# Residue by Residue: A Minibinder for a DUF2147 Domain-Containing Protein

The target is a DUF2147 domain-containing protein from Lichenihabitans.

Target sequence: MNIRKCLVALAAGYLMTLAPAYAAPKSVIGTWLTEDDAGRIRIELCKPGSDTICGFVVWMKSIKDDDGKIRLDEKNPDTKKRSRQLLGHELILSLKPNEDDRYAGKIYDADNGKSYDVTLWAEEPNEVRVKGCFLHYLCGSQTWKRVTDLAPGQLIGATGQPNGPRRDTE

Starting binder, the first template: MKNYSADSILNKLKISIIENYVKKQVKDNPEIGYDGLLALVRKAAEETDDPEDKEELEDFAEVIVKHRDSVFTPEFFERVR

Every structure and every binding outcome below is computed, not measured; the effects are plausible, but they remain predictions, and whether any of these designs really binds is unknown.

## Trial 1: lysine in place of Ala6, proline in place of Lys12

Ala6 sits in the binder's first loop, in slight contact with the target's Asp36. Lys12, near the start of helix 1, lies against the target's Glu35, Asp36 and Gln142.

The pair is predicted to be helpful, and the design carrying both replacements becomes the template. Lys6 makes only light contact with the target's Ala38, while Pro12 keeps all three of Lys12's neighbors. Lys6 may help by adding positive charge near an acidic stretch of the target, but this trial cannot divide the credit between the two.

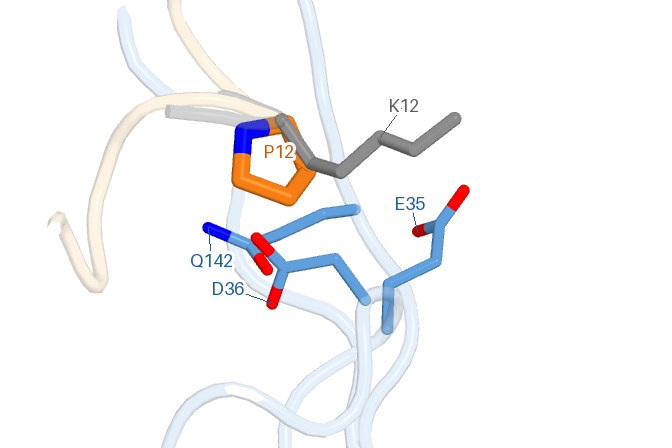
Proline in place of the binder's Lys12, with the old side chain in gray, the new one in orange and the target's Glu35, Asp36 and Gln142 in blue. Dashes in these pictures mark polar contacts in a single prediction; some don't hold up in repeat predictions, and the text doesn't count them.

## Trial 2: proline in place of Ser5, phenylalanine in place of Lys14

Ser5, in the loop, has no steady contact with the target. Lys14, on helix 1, forms a salt bridge with the target's Asp109.

This combination is disfavored by the calculation, so the template stays as it was. Phe14 rests against the target's Asp109, Tyr116 and Phe134, gaining aromatic neighbors but giving up the charge pairing. That loss is a plausible reason for the result, though Pro5 arrives at the same time and could share the blame.

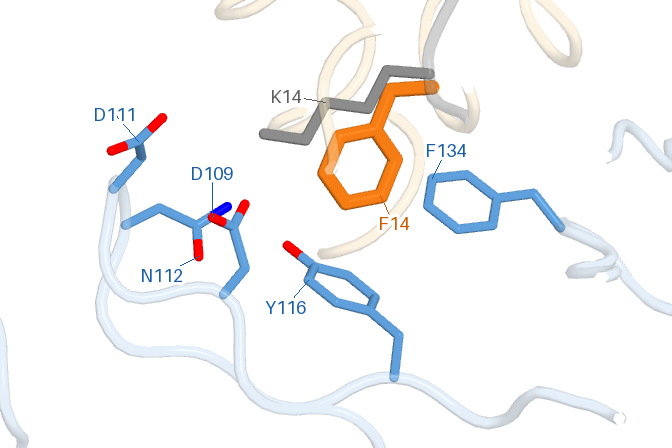
Phenylalanine in place of the binder's Lys14, near the target's Asp109, Asp111, Asn112, Tyr116 and Phe134.

## Trial 3: glutamine in place of Asp7, phenylalanine in place of Leu13

Asp7, in the loop, hydrogen-bonds to the target's Ser62 and forms a salt bridge with its Arg71. Leu13, on helix 1, nestles against the target's Gly140, Ser141 and Gln142.

By the model, the double replacement is much less likely to bind, and the template is kept. The predicted placement is too uncertain for the new contacts to be read. Glutamine is neutral and cannot keep the salt bridge, which may be part of the problem; phenylalanine is also bulkier than leucine, and nothing here separates the two effects.

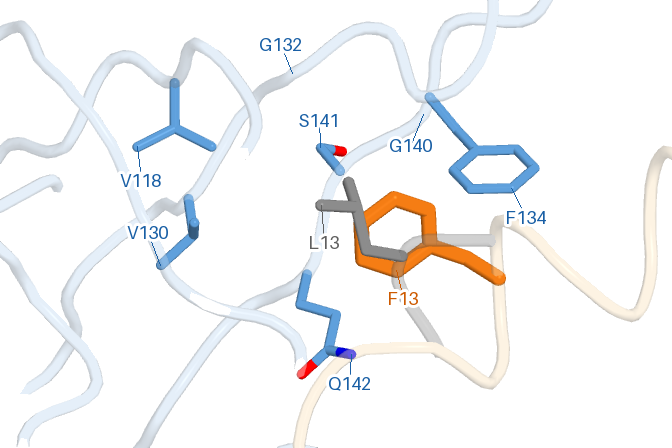
Phenylalanine in place of the binder's Leu13, near the target's Val118, Val130, Gly132, Phe134, Gly140, Ser141 and Gln142.

## Trial 4: serine in place of Asp53, threonine in place of Phe60

Both positions are on helix 3. Asp53 lies against the target's Leu135, and Phe60 against its Phe134.

Together the replacements are predicted to be harmless: binding is expected to stay about the same, and the template does not change. Ser53 and Thr60 keep only slight contact with those same target residues. Elsewhere, the binder's Asp59 picks up a hydrogen bond to the target's Tyr116, which may help offset the lost packing.

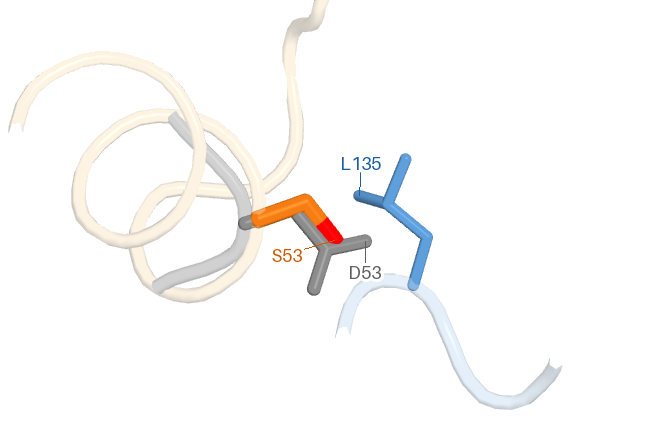
Serine in place of the binder's Asp53, near the target's Leu135, with the old binder laid onto the new pose.

## Trial 5: methionine in place of Phe77

Phe77 is on helix 4, with no steady contact with the target.

This replacement is favored by the calculation and is carried forward, joining Lys6 and Pro12 in the template. Met77 does not touch the target either. The differences appear at a distance: the binder's Leu10 now meets the target's Leu91, Lys14 adds a salt bridge with Asp111, and Ile17 reaches Gly140. How a change on helix 4 would produce them, the contacts do not explain.

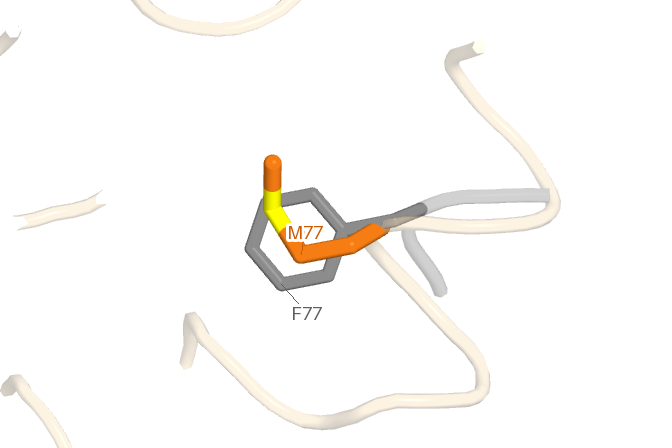
Methionine in place of the binder's Phe77, with no target residue close enough to be drawn.

## Trial 6: proline in place of Ser5

Ser5 returns, this time alone. It still has no steady contact with the target.

The model expects essentially no change, and the template stands. Pro5 makes no steady contact either, and the only difference noted is that Ile17 no longer reaches the target's Gly140. A residue facing away from the target has little to lose, which probably explains the result. It also makes Pro5 a less likely culprit in trial 2, although the template has changed since then.

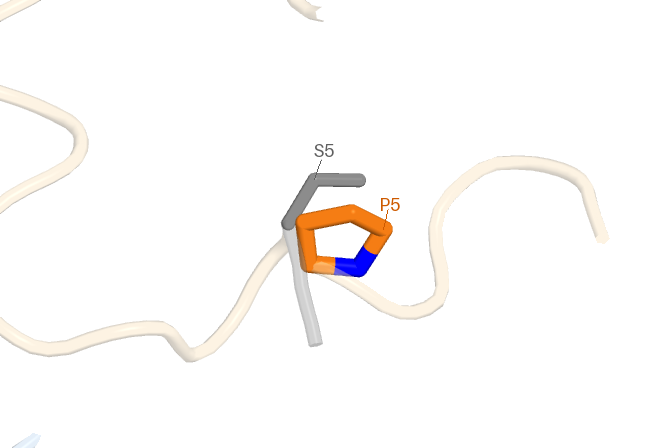
Proline in place of the binder's Ser5, with no target residue close enough to be drawn.

## Trial 7: arginine in place of Lys66

Lys66, on helix 3, forms a salt bridge with the target's Asp111.

Predicted binding is about the same, so the template keeps its lysine. Arg66 forms a salt bridge with the same aspartate. Both side chains are long and positively charged, and that shared character is probably what counts here.

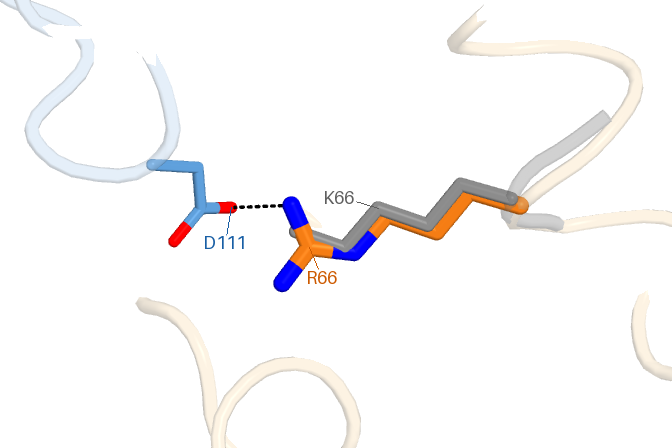
Arginine in place of the binder's Lys66, near the target's Asp111.

## Trial 8: tyrosine in place of His67

His67, next along helix 3, has no steady contact with the target.

The replacement is expected neither to help nor to hurt, and it is not carried forward. Tyr67 only grazes the target's Asp111. So slight a contact probably adds little.

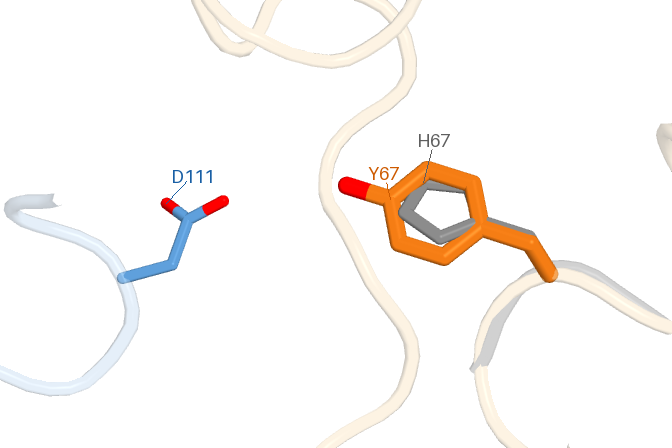
Tyrosine in place of the binder's His67, near the target's Asp111.

## Trial 9: aspartate in place of Glu31

Glu31 is in a loop, without steady contact with the target.

Once more the calculation sees no real difference, and the template is unchanged. Asp31 also stays clear of the target. The replacement keeps the negative charge and shortens the side chain slightly, a mild change at a position that seems to play no direct part in the interface.

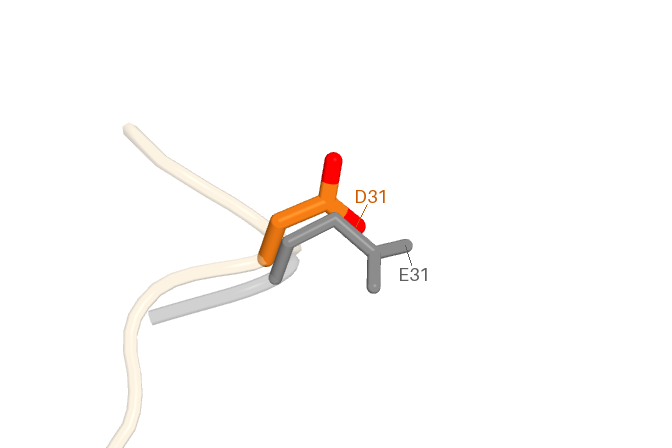
Aspartate in place of the binder's Glu31, with no target residue close enough to be drawn.

## Trial 10: arginine in place of Phe60

Phe60, seen in trial 4, now lies against the target's Phe134 and Leu138.

The replacement is predicted to be strongly harmful, and the template keeps Phe60. Arg60 still touches Leu138 but loses Phe134. Nearby, Glu56 loses its hydrogen bond to the backbone of the target's Leu135, and Asp59 loses its contacts with Tyr116. Since neutral Thr60 was tolerated alongside Ser53, the likelier problem is a positive charge placed against a greasy patch, not simply the missing ring.

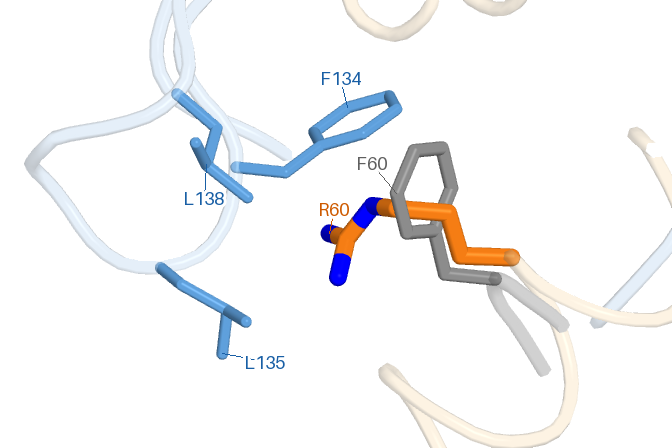
Arginine in place of the binder's Phe60, near the target's Phe134, Leu135 and Leu138, with the old binder laid onto the new pose.

## Trial 11: isoleucine in place of Leu10

Leu10, in the loop, rests against the target's Leu91, Ile107 and Asp109.

The isoleucine version is less likely to bind, by the model, and is set aside. Ile10 keeps Ile107 and Asp109 and gains Tyr116, but misses Leu91. Two salt bridges also go: Lys14 with the target's Asp111, and Glu55 with its Lys114. Leucine and isoleucine are equal in size and both nonpolar, so the difference probably lies in side-chain shape.

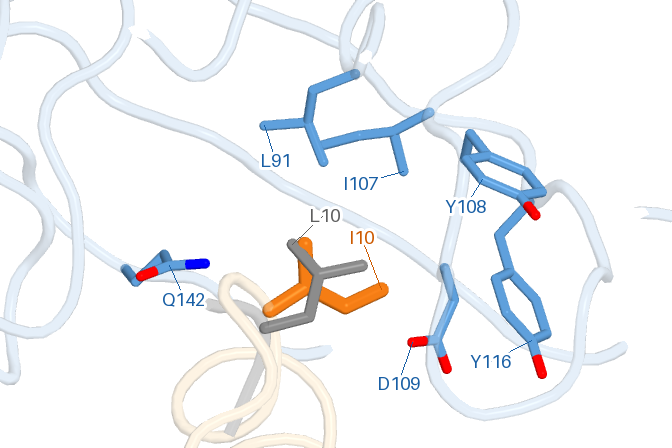
Isoleucine in place of the binder's Leu10, near the target's Leu91, Ile107, Tyr108, Asp109, Tyr116 and Gln142.

## Trial 12: phenylalanine in place of Lys14, arginine in place of Lys66

In the template, Lys14 forms salt bridges with the target's Asp109 and Asp111, and Lys66 forms one with Asp111.

The pair is predicted to be harmless, leaving binding about the same and the template as it was. Phe14 again settles against Asp109, Tyr116 and Phe134, while Arg66 pairs with Asp109. With Arg66 present, a positive charge still serves the acidic patch, which may compensate for the lost lysine. Phe14 is therefore not harmful in every setting, and the result of trial 2 remains only partly explained.

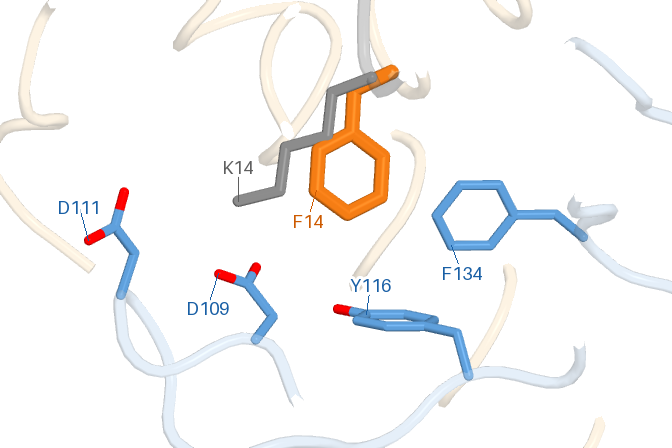
Phenylalanine in place of the binder's Lys14, near the target's Asp109, Asp111, Tyr116 and Phe134.

## Trial 13: proline in place of Ile17

Ile17, within helix 1, sits against the target's Phe134, Leu138, Cys139 and Gly140.

This replacement is expected to hurt badly, and the template retains Ile17. The model no longer places the binder with confidence, so no new contacts can be trusted. Proline tends to disrupt a helix when placed inside one, a likely reason here; Pro12, by contrast, sits near the helix's start.

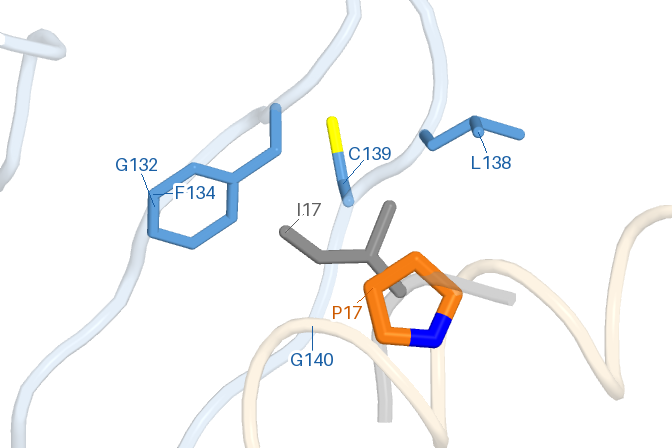
Proline in place of the binder's Ile17, near the target's Gly132, Phe134, Leu138, Cys139 and Gly140.

## Trial 14: lysine in place of Pro12

This trial undoes half of trial 1. Pro12 touches the target's Glu35, Asp36 and Gln142.

Predicted binding hardly moves, and the template keeps its proline. Lys12 stays against Asp36 and Gln142 but leaves Glu35. Either residue seems to suit this spot, which hints that Lys6 mattered more in trial 1, though Lys6 is never tested alone.

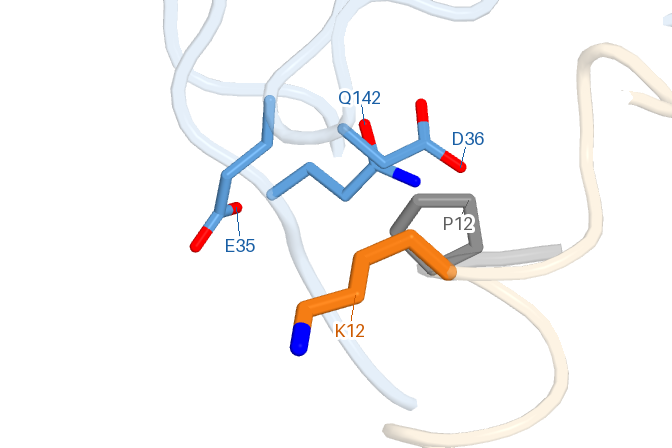
Lysine in place of the binder's Pro12, near the target's Glu35, Asp36 and Gln142.

## Trial 15: tyrosine in place of Asp7, glycine in place of Ser16

Asp7 hydrogen-bonds to the target's Ser62. Ser16, on helix 1, lies against Gly140 and hydrogen-bonds to the backbone of Ser141.

The calculation disfavors the pair, and the template holds. Tyr7 moves against the target's Lys61, and Gly16 has only faint contact with Cys139 and Gly140. Both original hydrogen bonds are gone, a reasonable explanation for the result, but the share owed to each position is unknown.

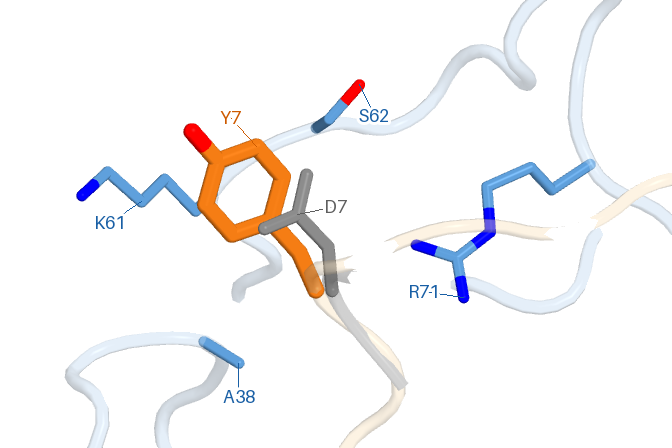
Tyrosine in place of the binder's Asp7, near the target's Ala38, Lys61, Ser62 and Arg71.

## Trial 16: phenylalanine in place of Tyr21, glycine in place of Arg68

Tyr21, on helix 1, lies against the target's Leu138. Arg68, on helix 3, has no steady contact with the target.

The two replacements together are predicted to make no real difference, and the template is retained. Phe21 still covers Leu138, and Gly68 touches nothing. The aromatic ring survives the change and the hydroxyl does not, so the ring is probably the useful part of Tyr21.

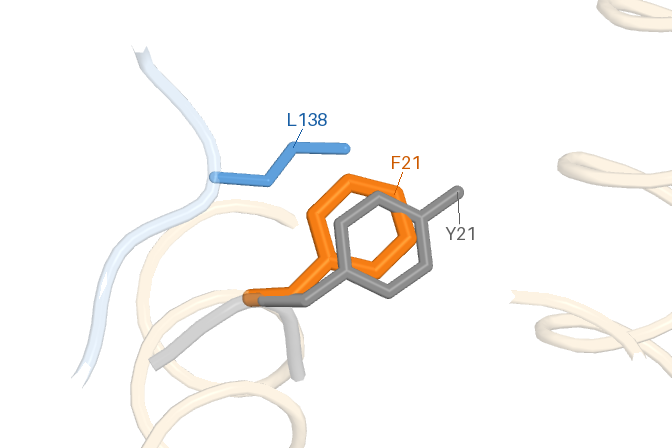
Phenylalanine in place of the binder's Tyr21, near the target's Leu138.

## The best design overall

The best design is the template set in trial 5: the starting binder with Lys6, Pro12 and Met77. It is predicted to bind far better than the start.

Best binder sequence: MKNYSKDSILNPLKISIIENYVKKQVKDNPEIGYDGLLALVRKAAEETDDPEDKEELEDFAEVIVKHRDSVFTPEFMERVR

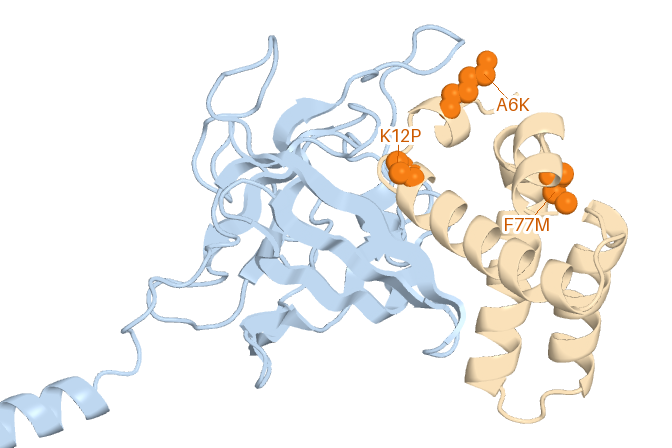
The whole complex, with the target in pale blue, the binder in pale orange and the side chains that differ from the start as orange spheres.

## What this target wants from a binder

The predictions favor a nonpolar face on helix 1. Ile17 meets the target's Phe134, Leu138, Cys139 and Gly140, and proline there is strongly disfavored. Leu13 sits beside it; phenylalanine appeared there only in a pair that fared badly, so leucine is the cautious choice. An aromatic ring at position 21 is enough to cover Leu138.

In the loop, leucine is preferred to isoleucine at position 10. Asp7 is worth keeping for its bond to Ser62, as is Ser16 on helix 1 for its bond to Ser141's backbone, although neither was replaced alone.

The target's Asp109 and Asp111 call for positive charge. At position 66, lysine and arginine serve equally well. Lys14 also fits, but phenylalanine there gave mixed results, each time with a partner.

On helix 3, position 60 should avoid arginine; phenylalanine is sound, and threonine was tolerated alongside Ser53. Asp59 and Glu55 pair with the target's Lys114, though neither was tested by replacement.

Finally, positions away from the interface are mostly forgiving, yet Met77 shows that one can still matter in the model, for reasons the contacts leave open.